Researcher: The target is a DUF4440 domain-containing protein from Enterobacteriaceae: MSFKADLNLMRKEWYNAFYNGNTEQLDYLETEWFISTNGQKVLYKKHQLRKVDMRHPEHKKLAITRAEYEVEIRKFKDIACVTGKAALDDGEDVSNIGFVENWIMLNGGWKLQFVTFEEL

The starting design is an 85-residue minibinder: MSFLSWLFSDSNGFSGDVVDISKSKKSFLGLFFDDASESDLSPEQKKEFRRAQKVTIFAIKVALEYFPPNERTNRFLRRLLKVLQ

Folding the sequences together gives this model.
């Protein structure tokens, strides 16, 4: 299986875990020192997991359809950088975001180290 | 409220969970811990932390070159880069 296929599978699983509020899976797919940002503030792994876990159990799953475009994957040995854009449809509105993901190969698996989002 | 706005907002009593680095003078390690120092980490933790730091620096540089972010995000990422380096 190509590195892109493996990476894209983990990327799909991360977004599914994120939208479905699966904190155990998020914890597995993220490095210990995971950082996310929206270009204004920073969330660390424990803070992200806490916010996701805070959602009421009845509302943990987000009804978001994600359609990616302009995706570029650049590999640098055991590091992969993914840049792209996504249309997010929440059932009311469609918004477009830009994203940069940084994945590290750790112990035979791709783990997310860094992600940034920007509303377009 | 968009999903991203919700994710990075202060909500339900967790106002301190989202860090505004423009008001912080802490090192990269300090972003995770108030009083932490590298001496508190095991040898394995130090190795993984330094790799995470290096990879994050690299990722920000890629973002600034290939993404690229708007002015607000660009300024923020450059500030974060200074904290990391």
């Amino acid at each position: 299986m190509s590195f892109k296929a493996d990476l894209n599978l983990m990327r799909k699983e991360w977004y599914n875990a994120f939208y479905n509020g699966n904190t155990e899976q998020l914890d597995y797919l993220e490095t210990e020192w995971f950082i996310s940002t929206n270009g204004q503030k920073v969330l660390y792994k424990k803070h992200q997991l806490r916010k996701v876990d805070m959602r009421h159990p009845e509302h943990k799953k987000l009804a978001i359809t994600r359609a990616e475009y302009e995706v570029e994957i650049r590999k640098f040995k055991d590091i992969a950088c993914v840049t792209g854009k996504a249309a997010l449809d929440d059932g009311e509105d469609v918004s477009n975001i830009g994203f940069v993901e940084n994945w590290i190969m750790l112990n035979g698996g791709w783990k997310l180290q860094f992600v940034t989002f920007e509303e377009l | 409220m968009s999903f991203l706005s919700w994710l990075f907002s202060d909500s339900n009593g967790f106002s301190g969970d989202v860090v505004d680095i423009s008001k912080s003078k802490k090192s990269f390690l300090g972003l995770f811990f108030d009083d932490a120092s590298e001496s508190d980490l095991s040898p394995e933790q130090k190795k993984e932390f330094r790799r995470a730091q290096k990879v994050t620096i690299f990722a920000i540089k890629v973002a600034l070159e290939y993404f690229p972010p708007n002015e607000r995000t660009n300024r923020f990422l450059r500030r974060l880069l200074k904290v990391l380096q």

What is the site like?

Modeller: The binder's four helices and their loops cover target strands bearing W33, I35, V100 and F114, plus helical patches around F18 and K51. All structures and binding effects here are computed, and would need experiments to confirm them.

Researcher: What does E48D/L77Y do to the binder?

Modeller: It ranks higher and becomes the template. In helix 4, L77 only grazes the target, whereas Y77 rests against target G39 and E118 and hydrogen-bonds to T116 and E118. The shorter D48 avoids a like-charge encounter with target E32. Either mutation could contribute.

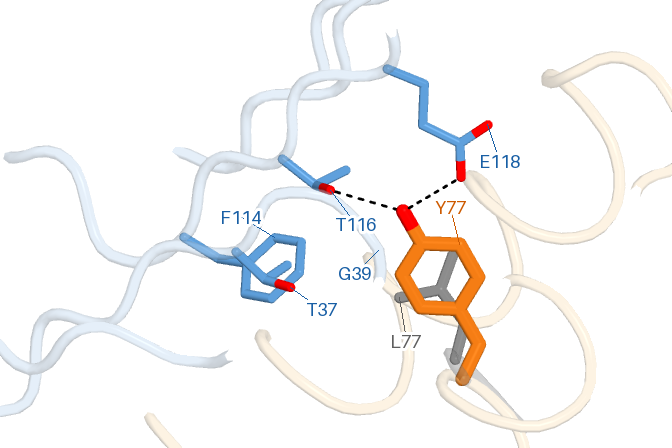
L77Y near target G39, T116 and E118, with the old side chain gray, the new orange and target residues blue. Here and below, any dashes link polar atoms that lie close in one sampled model; only those that persist from model to model count as bonds in the text.

Researcher: And F14D/Y66F on that template?

Modeller: Predicted affinity decreases. The loop's D14 gives up phenylalanine's contacts with target R50 and M54. In helix 3, F66 lacks the hydroxyl that bonded to target G84's backbone, and leaves T83 and V100 for R74. The template stays.

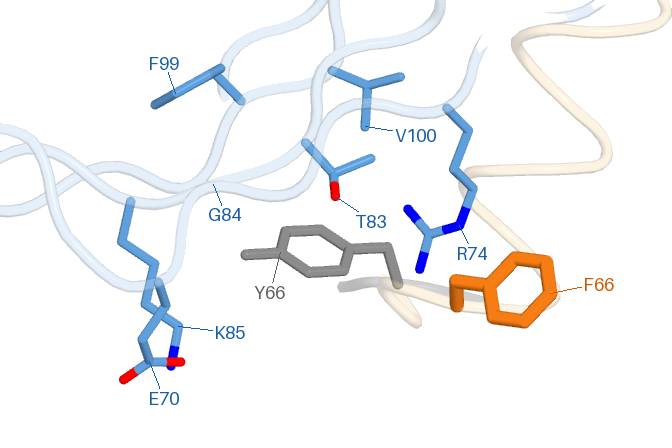
Y66F with target R74, T83, G84 and V100.

Researcher: What about L29W/L31P in helix 2?

Modeller: This is expected to be a stronger binder, and both mutations carry forward. L29 only brushes target W33, while the larger W29 lies against I35. P31 keeps contact with target Y44, but its backbone hydrogen bond switches to K46. Binder F28 now bonds to target Y44, and binder D34 pairs with target K46, suggesting a better-seated segment.

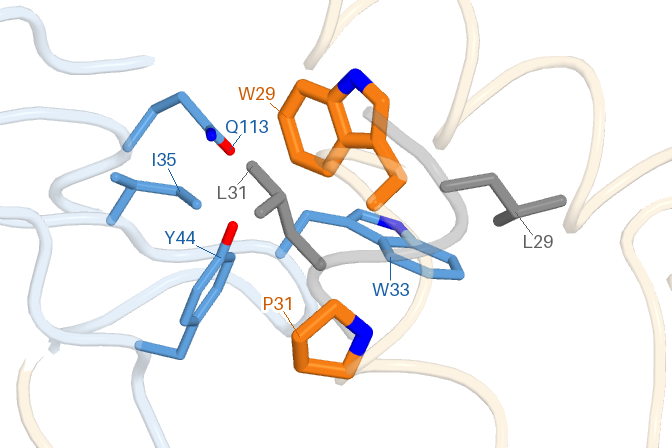
L29W/L31P beside target W33, I35 and Y44.

Researcher: How does F14E/P31M/V55M fare?

Modeller: It ranks lower. E14 gains a salt bridge to target R50, but M31 loses the backbone bond to target K46. M55 touches the same residues as valine, while neighbouring T56 loses its hydrogen bond to target Q113. Those losses may outweigh the new charge pair.

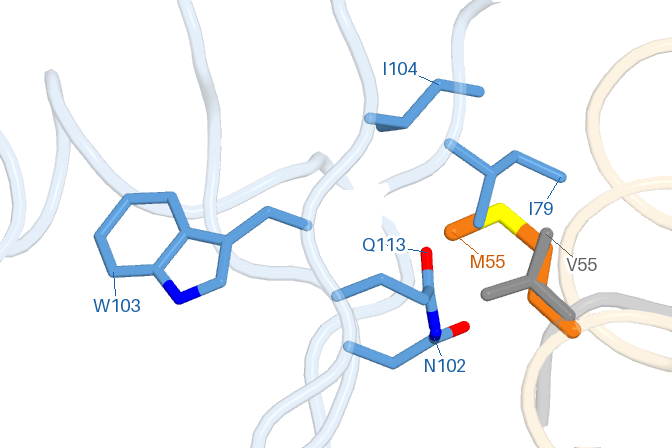
V55M among target I79, N102, I104 and Q113.

Researcher: And S9Q/Y77S?

Modeller: Predicted affinity decreases sharply. Q9 preserves the loop's backbone bond to target K51, but S77 loses tyrosine's contacts with target G39, T116 and E118. Serine also has a hydroxyl, but probably cannot reach those partners.

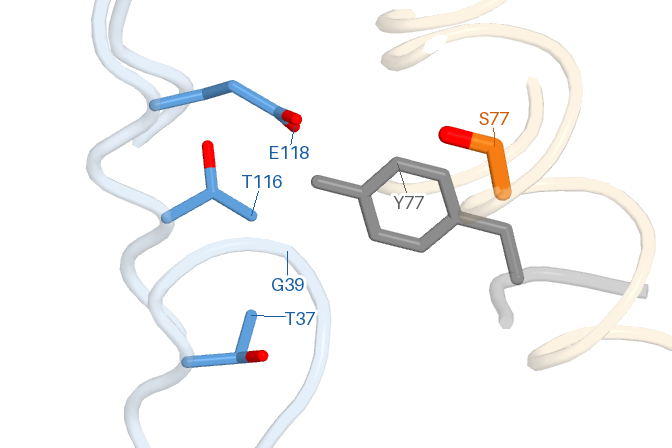
Y77S with target G39, T116 and E118.

Researcher: What happens with F58H/A63L in helix 3?

Modeller: It ranks far lower. F58 lies against target F76 and C81, whereas the more polar histidine makes only glancing contact. L63 reaches target V100, but binder V62 loses its contact there. Lost hydrophobic packing and crowding are both plausible causes.

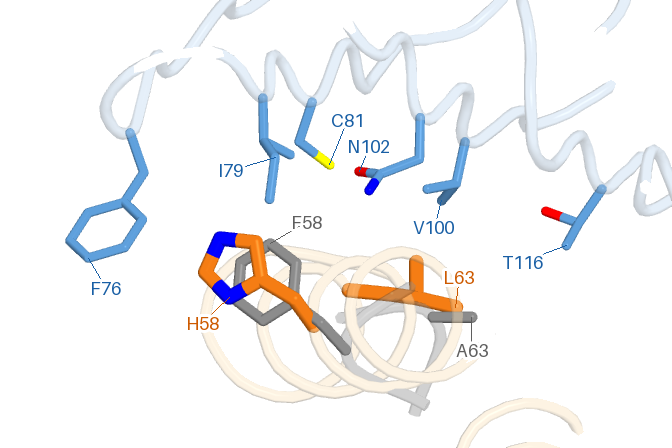
F58H/A63L near target F76, C81 and V100.

Researcher: And D17N/Y66W?

Modeller: Predicted affinity is about unchanged, so the template stays. The neutral N17 loses the loop's salt bridge to target R50 and backbone bond to H47. W66 covers target T83, G84 and K85 without tyrosine's hydrogen bond. A new salt bridge from binder D10 to target K41 may help compensate.

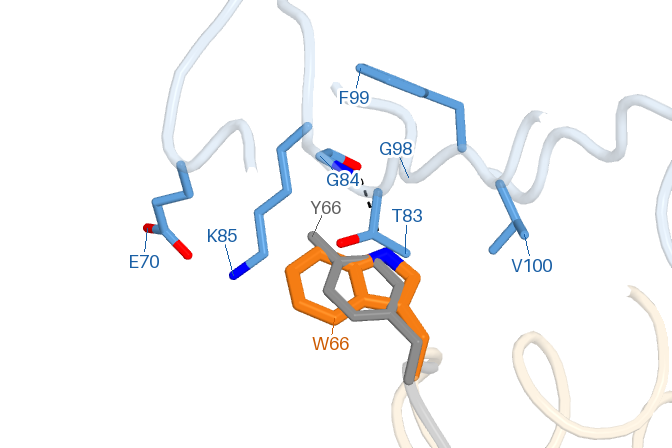
Y66W beside target T83, G84 and K85.

Researcher: What does F28R/F76I give?

Modeller: A much weaker binder is expected. R28 abandons the packing against target I35 and V42 and the backbone bond to Y44. Binder F76 spans target T37 and G39 through V42, while isoleucine reaches only G39 and Q40. Broad rings seem to suit these surfaces, though the round cannot separate the two losses.

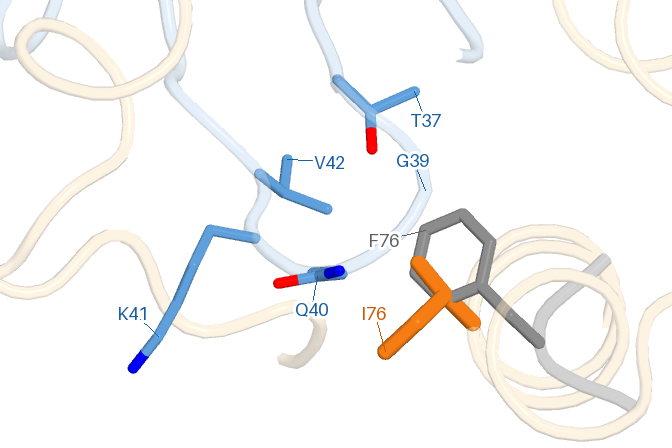
F76I with target T37, G39, Q40, K41 and V42.

Researcher: How about F32D/Y66E?

Modeller: It ranks far lower. In helix 2, D32 trades packing against target W33, I35 and Y44 for a salt bridge with K46. E66 pairs with target R74 but loses G84 and V100. Charge pairs apparently cannot repay the lost aromatic contact.

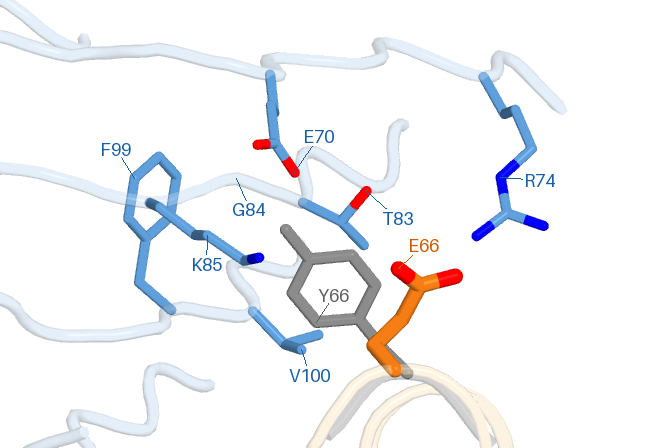
Y66E near target R74, T83, G84 and V100.

Researcher: And L7E/F32Q/F67N?

Modeller: Predicted affinity decreases greatly. In the template, L7 meets target F18 and L43, F32 covers the target's W33 patch, and F67 lies across target G98 to V100. Making all three polar probably removes too much hydrophobic surface, but the modelled placement is too uncertain to describe new contacts.

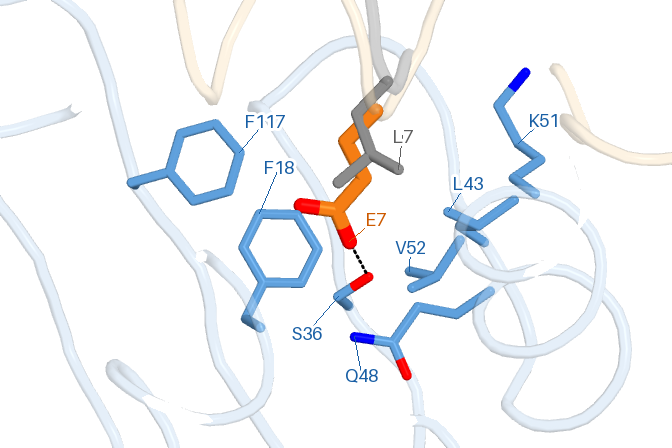
L7E with target F18, L43 and K51.

Researcher: What of N12D/F28L/F32D?

Modeller: This ranks lower. D12 loses a faint loop contact with target M54. L28 retains target I35 but not V42 or Y44, and D32 again swaps hydrophobic packing for target K46, which loses its pairing with binder D34. Helix 2 seems to favor its rings.

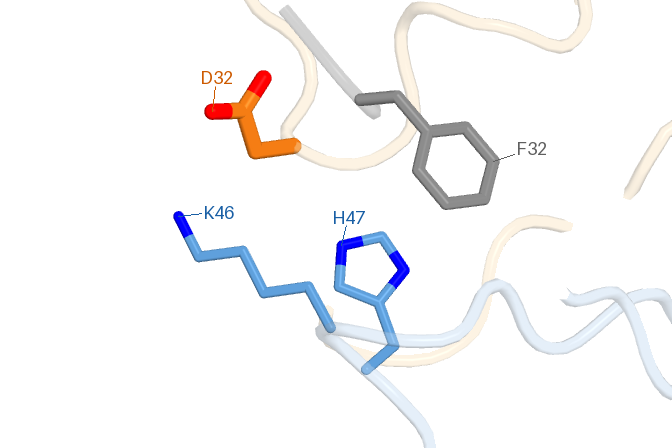
F32D near target K46 and H47, with the old binder laid onto the new pose.

Researcher: And F49W/Y77T?

Modeller: It is expected to be a far weaker binder. In helix 3, W49 meets target W33 just as phenylalanine does. T77 makes no lasting contact, and nearby binder R72, T73 and F76 each lose some packing. As with serine, the short side chain at 77 is the likelier cause.

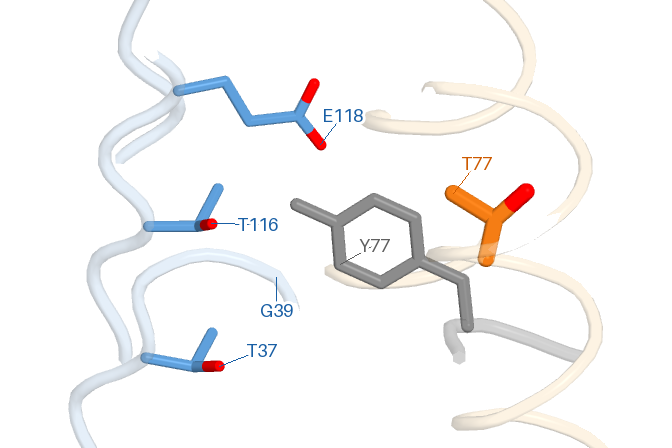
Y77T beside target G39, T116 and E118.

Researcher: How does F3Y/S5E/S22P compare?

Modeller: Predicted affinity increases, making this the template. In helix 1, Y3 keeps its ring against target F18 and Y19 and adds a hydrogen bond to F18's backbone. P22 only skims target Y44 but may stiffen its loop, where binder D20 gains a salt bridge to target K41. E5 sits near target E119, a like-charge pairing that does not explain the gain.

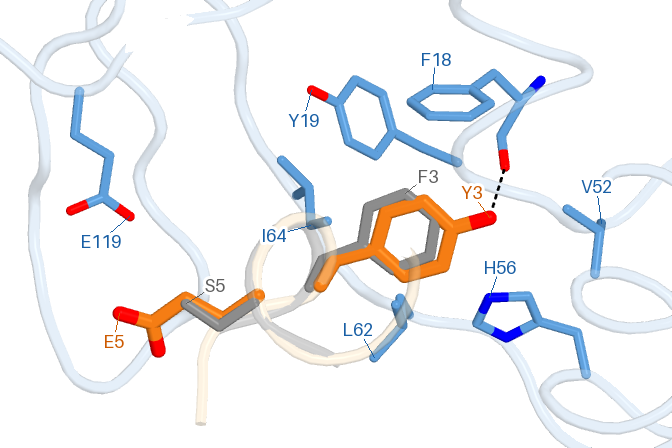
F3Y/S5E with target F18, Y19 and E119.

Researcher: And Y66F/Y77I?

Modeller: It ranks lower. F66 still rests on target T83, G84 and V100, and I77 on target T116. Neither has a hydroxyl, however, so the hydrogen bonds to target G84, T116 and E118 disappear, which may explain the drop.

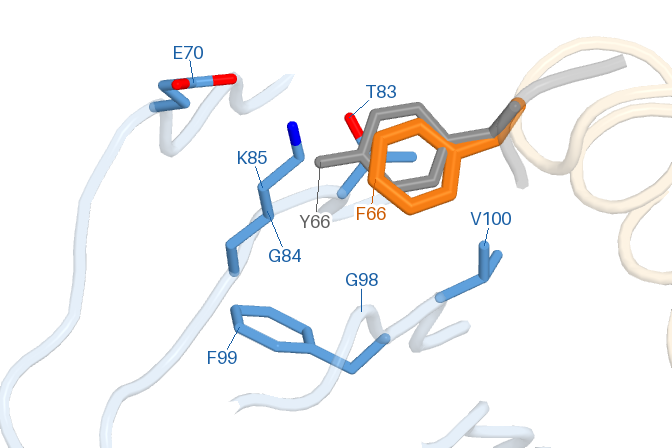
Y66F among target T83, G84, G98 and V100.

Researcher: What about A63Y/F67R?

Modeller: A weaker binder is expected. Y63 hydrogen-bonds to target E118 and R67 forms a salt bridge with it, but binder Y77 loses its own bond there. The loop also forfeits F67's packing across target G98, F99, V100 and T116. The new residues may compete for one partner while sacrificing hydrophobic contact.

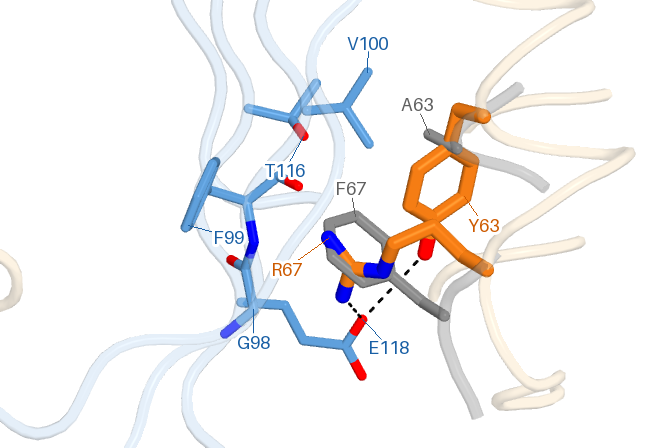
A63Y/F67R near target V100, T116 and E118.

Researcher: And Y3F/E5K/D48E?

Modeller: It ranks about the same, and the template stays. F3 loses the hydrogen bond to target F18, while K5 replaces repulsion from target E119 with a salt bridge, so the effects may cancel. Either acid at binder position 48 only grazes target W33 and L106.

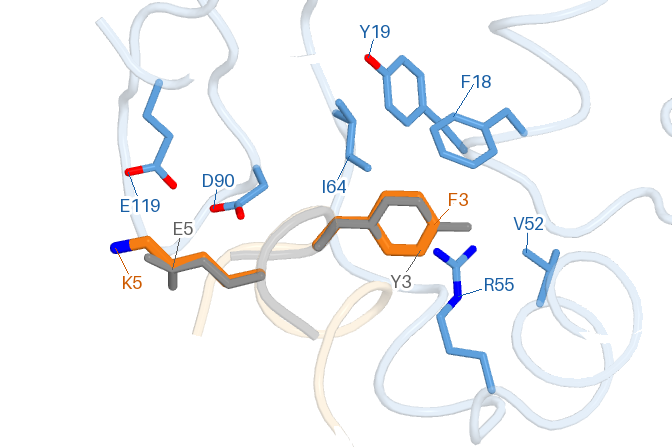
Y3F/E5K with target F18, Y19 and E119.

Researcher: Which design ranks highest overall?

Modeller: The one carrying F3Y/S5E/S22P/L29W/L31P/E48D/L77Y, which ranks far above the start and has a confidently predicted interface: MSYLEWLFSDSNGFSGDVVDIPKSKKSFWGPFFDDASESDLSPEQKKDFRRAQKVTIFAIKVALEYFPPNERTNRFYRRLLKVLQ

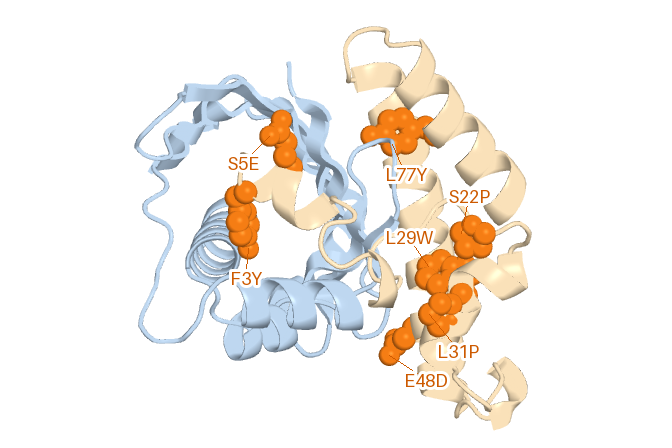
The whole final complex, with the target pale blue, the binder pale orange and side chains that differ from the start as orange spheres.

Researcher: So what does this target want from a binder?

Modeller: The predictions favor broad hydrophobic contact supported by well-placed hydrogen bonds, although every round combines mutations, so individual roles are inferred. Binder F28, W29 and F32 supply rings for the patch around target W33, I35 and Y44, with binder P31 alongside. Phenylalanines at binder 58, 67 and 76 cover the regions around target C81, V100 and G39 respectively. An aromatic residue at binder 3 and leucine at 7 suit the surface around target F18.

At binder 77, the predictions favor tyrosine, whose hydroxyl reaches target T116 and E118. Binder 66 suits tyrosine too, though tryptophan may be tolerated. They argue against shortening 77, putting polar or charged residues at the hydrophobic positions, and giving up a well-packed ring to gain a salt bridge.